Biochemist: The target is a glutathione S-transferase from a flowering plant: MATSDLKLLGTWACPYVNRAELALKVKSIEYEFIEDIPYQKSELLLKYNPVHKKIPVLIHGDRPVCESLIIVQYIDDAWATGPSILPSDPYDRALSRFWVAYIDDKWFPTMKQLETASGDEERATVVGKVLEGFALLEEAFVKCSKGKAFFGGDNVGYLDIALGCFLGWVKVAEIIGGGKLLDESKFPGLAGWAERFLSHDVAKDILPDAMKILEFFGKVQAARAAAAATTAAE

The starting binder is a nanobody: EVQLVESGGRLVRTGGSLRLSCAASGSISSILVVGWFRQAPGKEREVVALIITVSGKTWHADFVKGRFTISRDNAKNTVYLQMNSLKPEDTAVYYCAAMVKIGRWDYWGQGTQVTVSS

Here is the predicted structure of the unmutated complex.
Amino acid sequence: MATSDLKLLGTWACPYVNRAELALKVKSIEYEFIEDIPYQKSELLLKYNPVHKKIPVLIHGDRPVCESLIIVQYIDDAWATGPSILPSDPYDRALSRFWVAYIDDKWFPTMKQLETASGDEERATVVGKVLEGFALLEEAFVKCSKGKAFFGGDNVGYLDIALGCFLGWVKVAEIIGGGKLLDESKFPGLAGWAERFLSHDVAKDILPDAMKILEFFGKVQAARAAAAATTAAE
Amino acid sequence: EVQLVESGGRLVRTGGSLRLSCAASGSISSILVVGWFRQAPGKEREVVALIITVSGKTWHADFVKGRFTISRDNAKNTVYLQMNSLKPEDTAVYYCAAMVKIGRWDYWGQGTQVTVSS
Repeated sequence: MATSDLKLLGTWACPYVNRAELALKVKSIEYEFIEDIPYQKSELLLKYNPVHKKIPVLIHGDRPVCESLIIVQYIDDAWATGPSILPSDPYDRALSRFWVAYIDDKWFPTMKQLETASGDEERATVVGKVLEGFALLEEAFVKCSKGKAFFGGDNVGYLDIALGCFLGWVKVAEIIGGGKLLDESKFPGLAGWAERFLSHDVAKDILPDAMKILEFFGKVQAARAAAAATTAAE
Repeated sequence: EVQLVESGGRLVRTGGSLRLSCAASGSISSILVVGWFRQAPGKEREVVALIITVSGKTWHADFVKGRFTISRDNAKNTVYLQMNSLKPEDTAVYYCAAMVKIGRWDYWGQGTQVTVSS
């Protein structure tokens, strides 16, 4: 297959951008990564995603594909000759999509509430909700993996990519809070999966570790302040 | 509100030692992590070392491991960076910073200049 002009607009620490990177890695696709600064709406971003004005954006021969999970599915469709990302069985596909919708619409927004929680009581309440979500995802792993190493079975698949890109953020919360969230004694399937996924060749050189994520937060603070000042002046 | 004041930066010779101090005041009970960062001219700011409030556990960047040590004196509400075996490439403005909300480094000191001469 002839190589196409392929670019990914993103930020290296963004878990949604990481989803696109992992999908490209599963397919062994070469591309140009274009770094976009968080909270700064670059000309390139506004050109290729004027509707949501968000990264990631996959640019395939000047044609944009937006939204991380749409990008993952596009890659699976457009490069069908590589390893499959979505399951072939219609029920397994539906189940994978159900759990990914749960992750994006409910579980991760709850996880993000740790960024605004203050004090021990509020933090403990949010942690409790995060753990309830892990209990559901533990059941999902047992059901979807069918005794295999990944949600996708023997290979990294759609649900693995969708959830696994948040594991660094979970680790940051554990380090800072001084306790386990993804506890092997409570969630043995999911904890074992996380270790296997993070060490997998698809993920290990793409997903940032917790210390890199913490460093990235420092860089983002200046961008947030600059964006807020510009908005106030307008 | 948290206020952070660094001190101790100065000119030292290669191979020398220096201790930086970061005195914290204000709502110090809300601090989750204290970190030392540095920024050399024309370079991006980078993390040097972290100390986690709840556990006292520390982390050091690979480029300073074995040479720098972060520590804390709870009685004085002060975090230290002991810098040994200094190299010219350690020349930078050193900042302390505090995380109060997970993922946000909202509080920074003004910085203290460390210069390592050959």

Where do they meet?

Structural biologist: On a mostly helical surface. Numbering each chain sequentially, the binder's CDR1 covers target I176, CDR2 meets I175 and M211, and CDR3 reaches from L114 and E115 across to L214, F217 and G218. All structures and outcomes here are computed predictions, not measurements.

Biochemist: How would you describe the impact of the binder mutation W59R on binding?

Structural biologist: Negligible, most likely. This CDR2 tryptophan rests on target M211. Arginine keeps that contact and adds I175 without a clear benefit, so the starting design remains the running best.

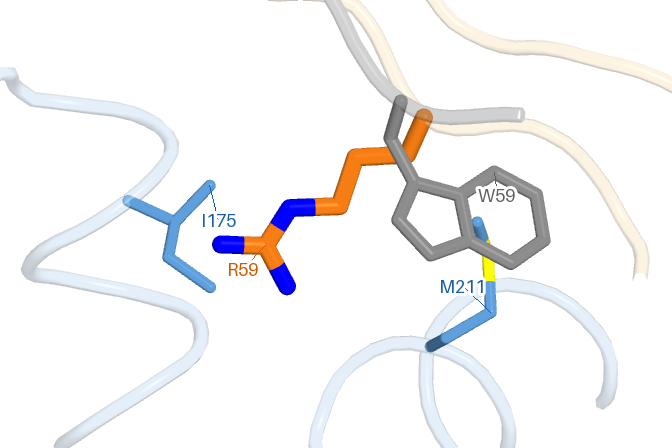
W59R beside target I175 and M211, with the old side chain gray, the new one orange and target residues blue. The close-ups each come from a single predicted structure, whose polar contacts are dashed; the discussion ignores those that don't recur across predictions.

Biochemist: Does I52M/I102A/D106F improve binding, or is it a liability?

Structural biologist: It's predicted to be a major liability. Originally, I52 in CDR2 contacts target I175, while in CDR3, I102 meets L114 and I176 and D106 grazes Q221. The mutant cannot be placed reliably. Lost hydrophobic packing may contribute, but no single mutation can be blamed.

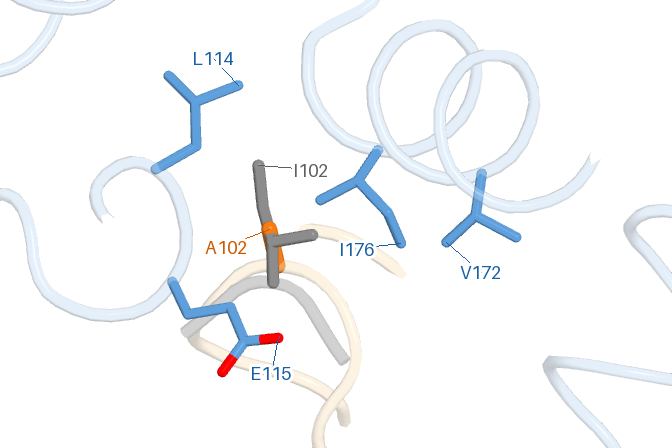
I102A with target L114, E115, V172 and I176.

Biochemist: Does W105Y impair binding?

Structural biologist: No, predicted binding improves greatly. The CDR3 tryptophan lies against target F217 and G218 and hydrogen-bonds to the L214 backbone. Tyrosine sits on G218 and Q221, while binder I102 gains target E115 and framework W108 gains A222 and A225. Perhaps the smaller ring lets the nanobody settle closer. This becomes the running best.

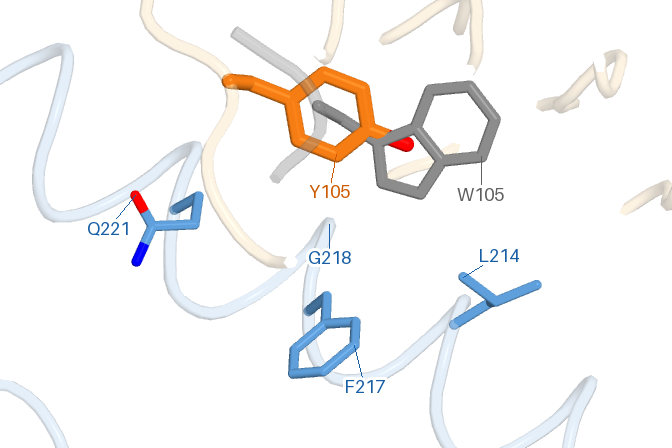
W105Y with target L214, F217, G218 and Q221.

Biochemist: What is the impact of Y105Q?

Structural biologist: Strongly negative, most likely. The ring covering target G218 and Q221 is gone, and no dependable binding mode emerges. Glycine leaves a flat patch on a helix, which probably suits a ring better than a flexible amide.

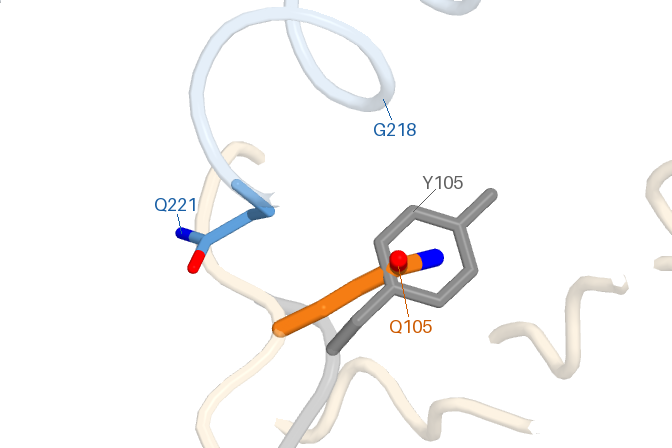
Y105Q with target G218 and Q221.

Biochemist: Is L32A an improvement or a liability?

Structural biologist: A serious liability, as modelled. This CDR1 position still touches target I176, but binder V33 loses I176, W59 loses M211 and W108 loses A222. Despite new contacts from binder V47 and I52, shortening the leucine seems to unsettle the wider interface.

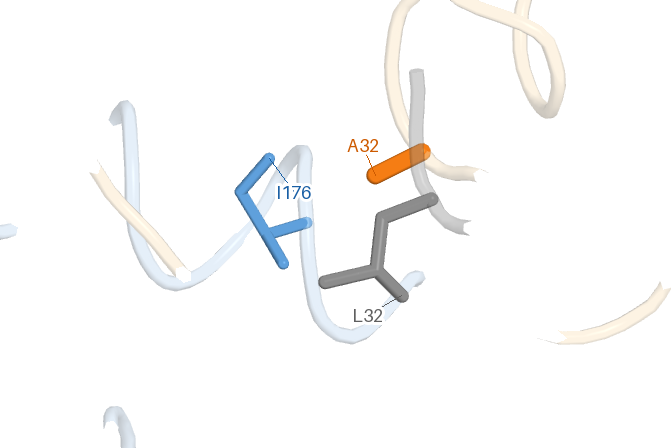
L32A with target I176.

Biochemist: Does Y105D impair binding?

Structural biologist: Yes, predicted binding is severely impaired. Tyrosine's packing on target G218 and Q221 gives way to an uncertain placement. Aspartate is short and costly to bury, so it presumably cannot replace the ring.

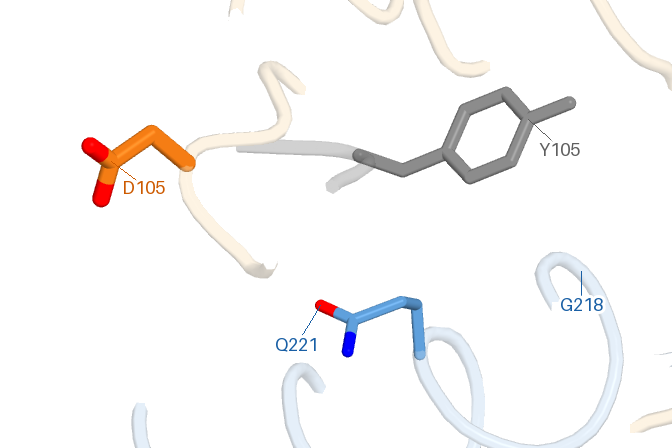
Y105D laid onto the earlier design's pose, with target G218 and Q221.

Biochemist: How does V33K affect binding?

Structural biologist: Very negatively, most likely. The CDR1 valine leans on target I176, whereas the lysine design finds no convincing position. A long, charged side chain is probably a poor match for that hydrophobic patch.

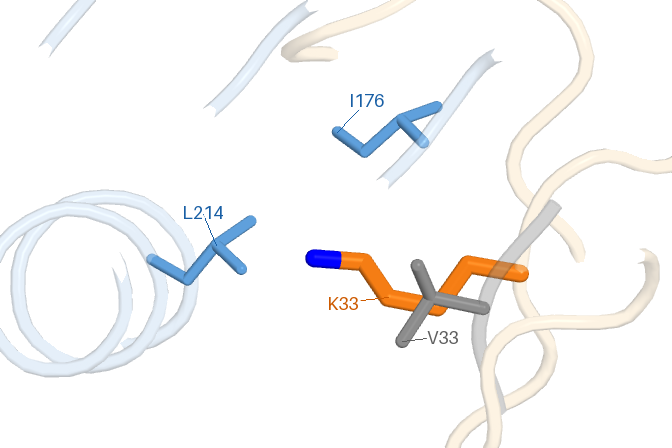
V33K with target I176 and L214.

Biochemist: Does L32V/V33L/I102N help or hurt?

Structural biologist: It's expected to hurt badly. The binder shifts: V32 retains target I176, but position 33 trades it for L214. Where I102 packs against L114, E115 and I176, asparagine only brushes the last two. Poorer coverage of I176 is a plausible cause, though the mutations' effects can't be separated.

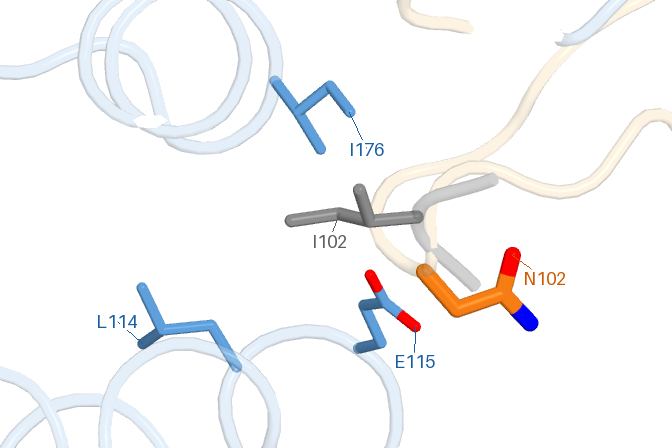
I102N with target L114, E115 and I176.

Biochemist: Does V54W/W59R/R104N impair binding?

Structural biologist: No, it improves predicted binding. In CDR2, W54 keeps valine's contact with target G178 and adds hydrogen bonds to the I175 and I176 backbone. Position 59, already against M211 and E215, now reaches K212 and forms a salt bridge with E215. In CDR3, R104 only skims Q221, whereas N104 hydrogen-bonds to the E115 backbone. The credit belongs to the set, and all three enter the running best.

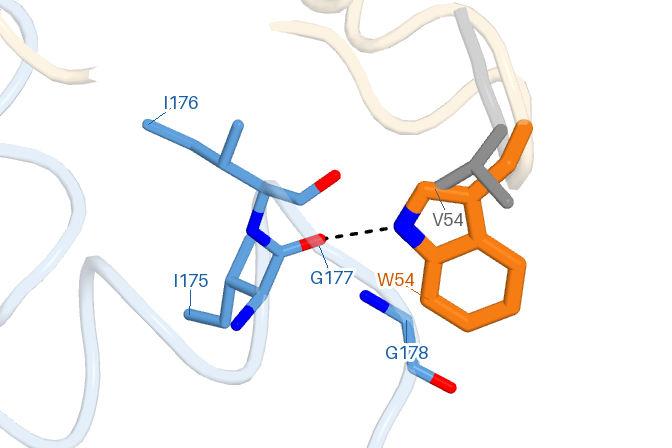
V54W with target I175, I176, G177 and G178.

Biochemist: How would you describe the impact of I52L?

Structural biologist: Sharply negative, most likely. Binder I52 now nestles among target I175, M211 and L214, and with leucine the complex becomes uncertain. Since the two are isomers, the position of the branch seems to matter.

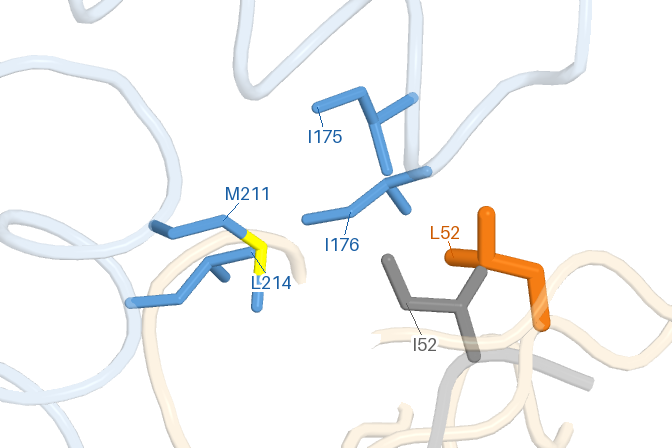
I52L with target I175, I176, M211 and L214.

Biochemist: Does G103E improve binding, or is it a liability?

Structural biologist: It's a large predicted liability. This CDR3 glycine hydrogen-bonds through its backbone to target Q221, and the glutamate design has no trustworthy placement. Repulsion from nearby target E115 is one possible reason.

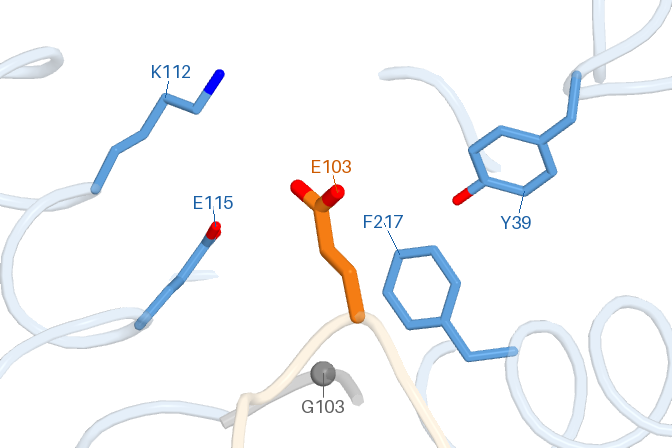
G103E with target Y39, K112, E115 and F217.

Biochemist: Does G103K impair binding?

Structural biologist: No, binding is expected to improve. Lysine gives up the backbone bond to target Q221 but lies along E115 and F217, despite the like charge of target K112 nearby. Given glutamate's result, I infer that this spot accepts a long side chain and prefers a positive one. G103K joins the running best.

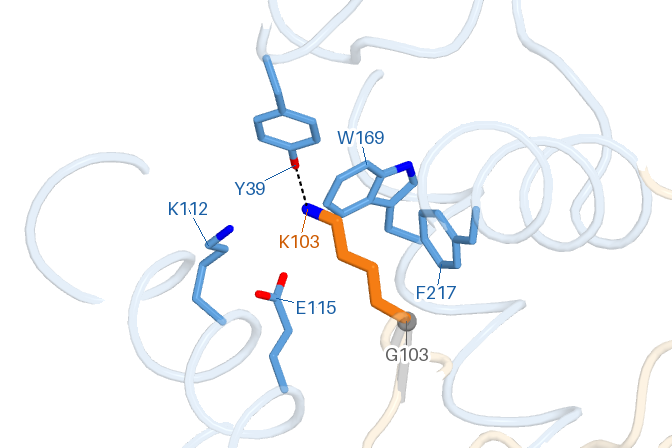
G103K with target Y39, K112, E115, W169 and F217.

Biochemist: What effect does R59Y have?

Structural biologist: A negative one, most likely. Tyrosine keeps target M211 but loses K212, and a hydrogen bond replaces the salt bridge to E215. The charge pair appears useful, which fits W59R being neutral in the starting design, where that bridge doesn't form.

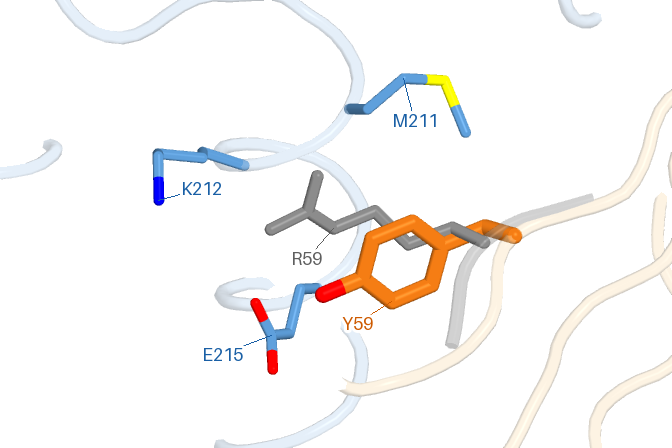
R59Y with target M211, K212 and E215.

Biochemist: Is Y105L a gain or a liability?

Structural biologist: A substantial liability, by prediction. Leucine still touches target Q221, but loses G218 and this position's backbone hydrogen bond to Q221. Hydrophobicity alone apparently cannot substitute for tyrosine's flat shape.

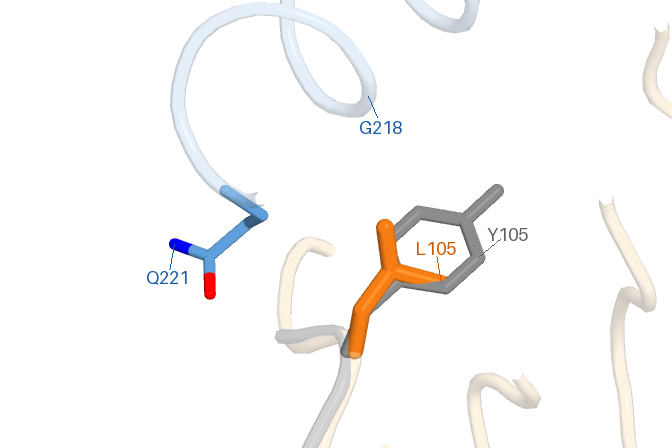
Y105L with target G218 and Q221.

Biochemist: Does L32I/W54A/R59W impair binding?

Structural biologist: Yes, modelled binding is much weaker. I32 still meets target I176, but A54 loses the hydrogen bonds to the I175 and I176 backbone, and W59 contacts M211 and E215 without a salt bridge. Either loss could matter, and L32I isn't cleared.

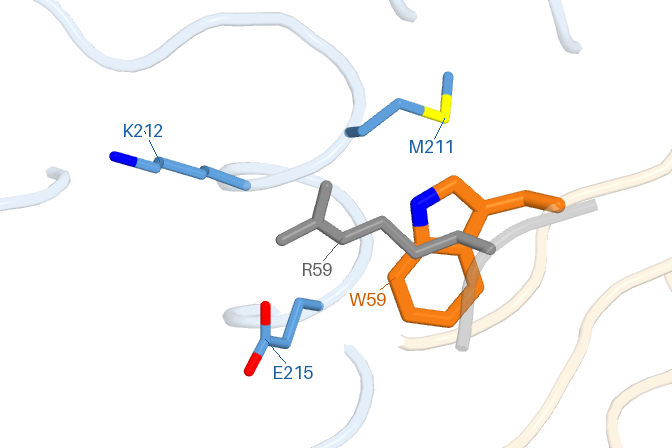
R59W with target M211, K212 and E215.

Biochemist: How would you describe the impact of I52V/R59W/Y105F?

Structural biologist: Negative, most likely. V52 keeps target I175 but no longer reaches M211 or L214. W59 touches E215 without the salt bridge, and F105 holds Q221 but loses G218. With three changes, this doesn't isolate the role of tyrosine's hydroxyl.

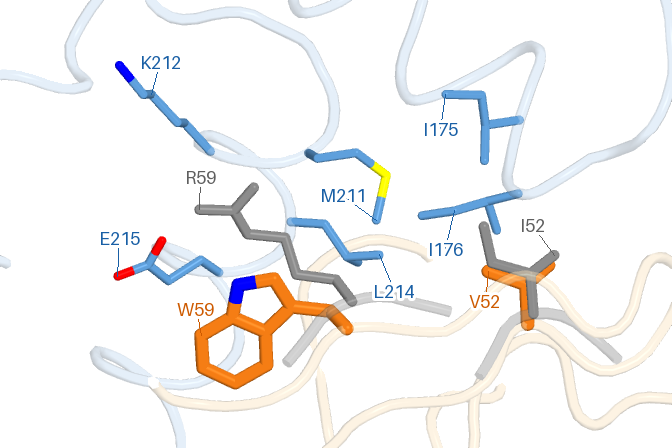
I52V/R59W with target I175, I176, M211, K212, L214 and E215.

Biochemist: Does N104E improve binding, or is it a liability?

Structural biologist: It's a predicted liability. Asparagine's hydrogen bond to the target E115 backbone disappears, and glutamate merely grazes Q221. Its side chain cannot donate a hydrogen bond, and new contacts between binder I102 and E115 apparently don't compensate.

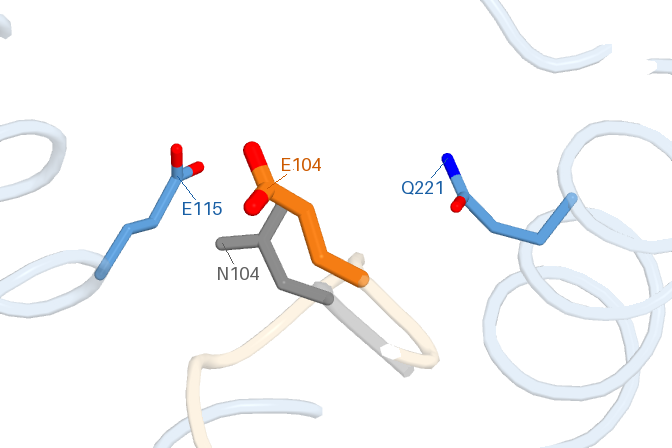
N104E with target E115 and Q221.

Biochemist: Which design is best overall?

Structural biologist: The one carrying V54W/W59R/G103K/R104N/W105Y. Its interface is confidently modelled, and it is predicted to bind far better than the start: EVQLVESGGRLVRTGGSLRLSCAASGSISSILVVGWFRQAPGKEREVVALIITWSGKTRHADFVKGRFTISRDNAKNTVYLQMNSLKPEDTAVYYCAAMVKIKNYDYWGQGTQVTVSS

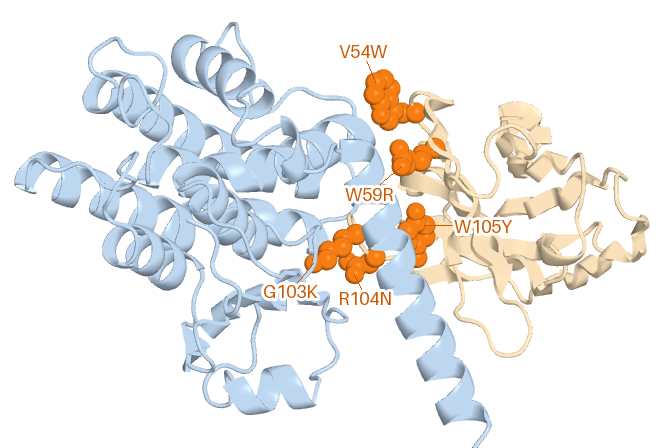
The final complex, with the target pale blue, the binder pale orange and side chains that differ from the start as orange spheres.

Biochemist: So what does this target want from a binder?

Structural biologist: The predictions favor a closely fitted hydrophobic center, with binder L32, V33 and I102 around target I176, and I52 against I175, M211 and L214. At binder position 105, they favor tyrosine over target G218 and Q221, with framework F37, R45, V47 and W108 lining the same helix.

Around that center, they favor positive side chains, R59 by target E215 and K103 by E115 and F217. W54 and N104 supply hydrogen bonds to the target backbone, although W54's contribution is never isolated.

They argue against shrinking binder L32, putting lysine at 33, moving the branch at 52, placing glutamate at 103 or 104, or replacing Y105 with either bulkier tryptophan or a side chain without a ring.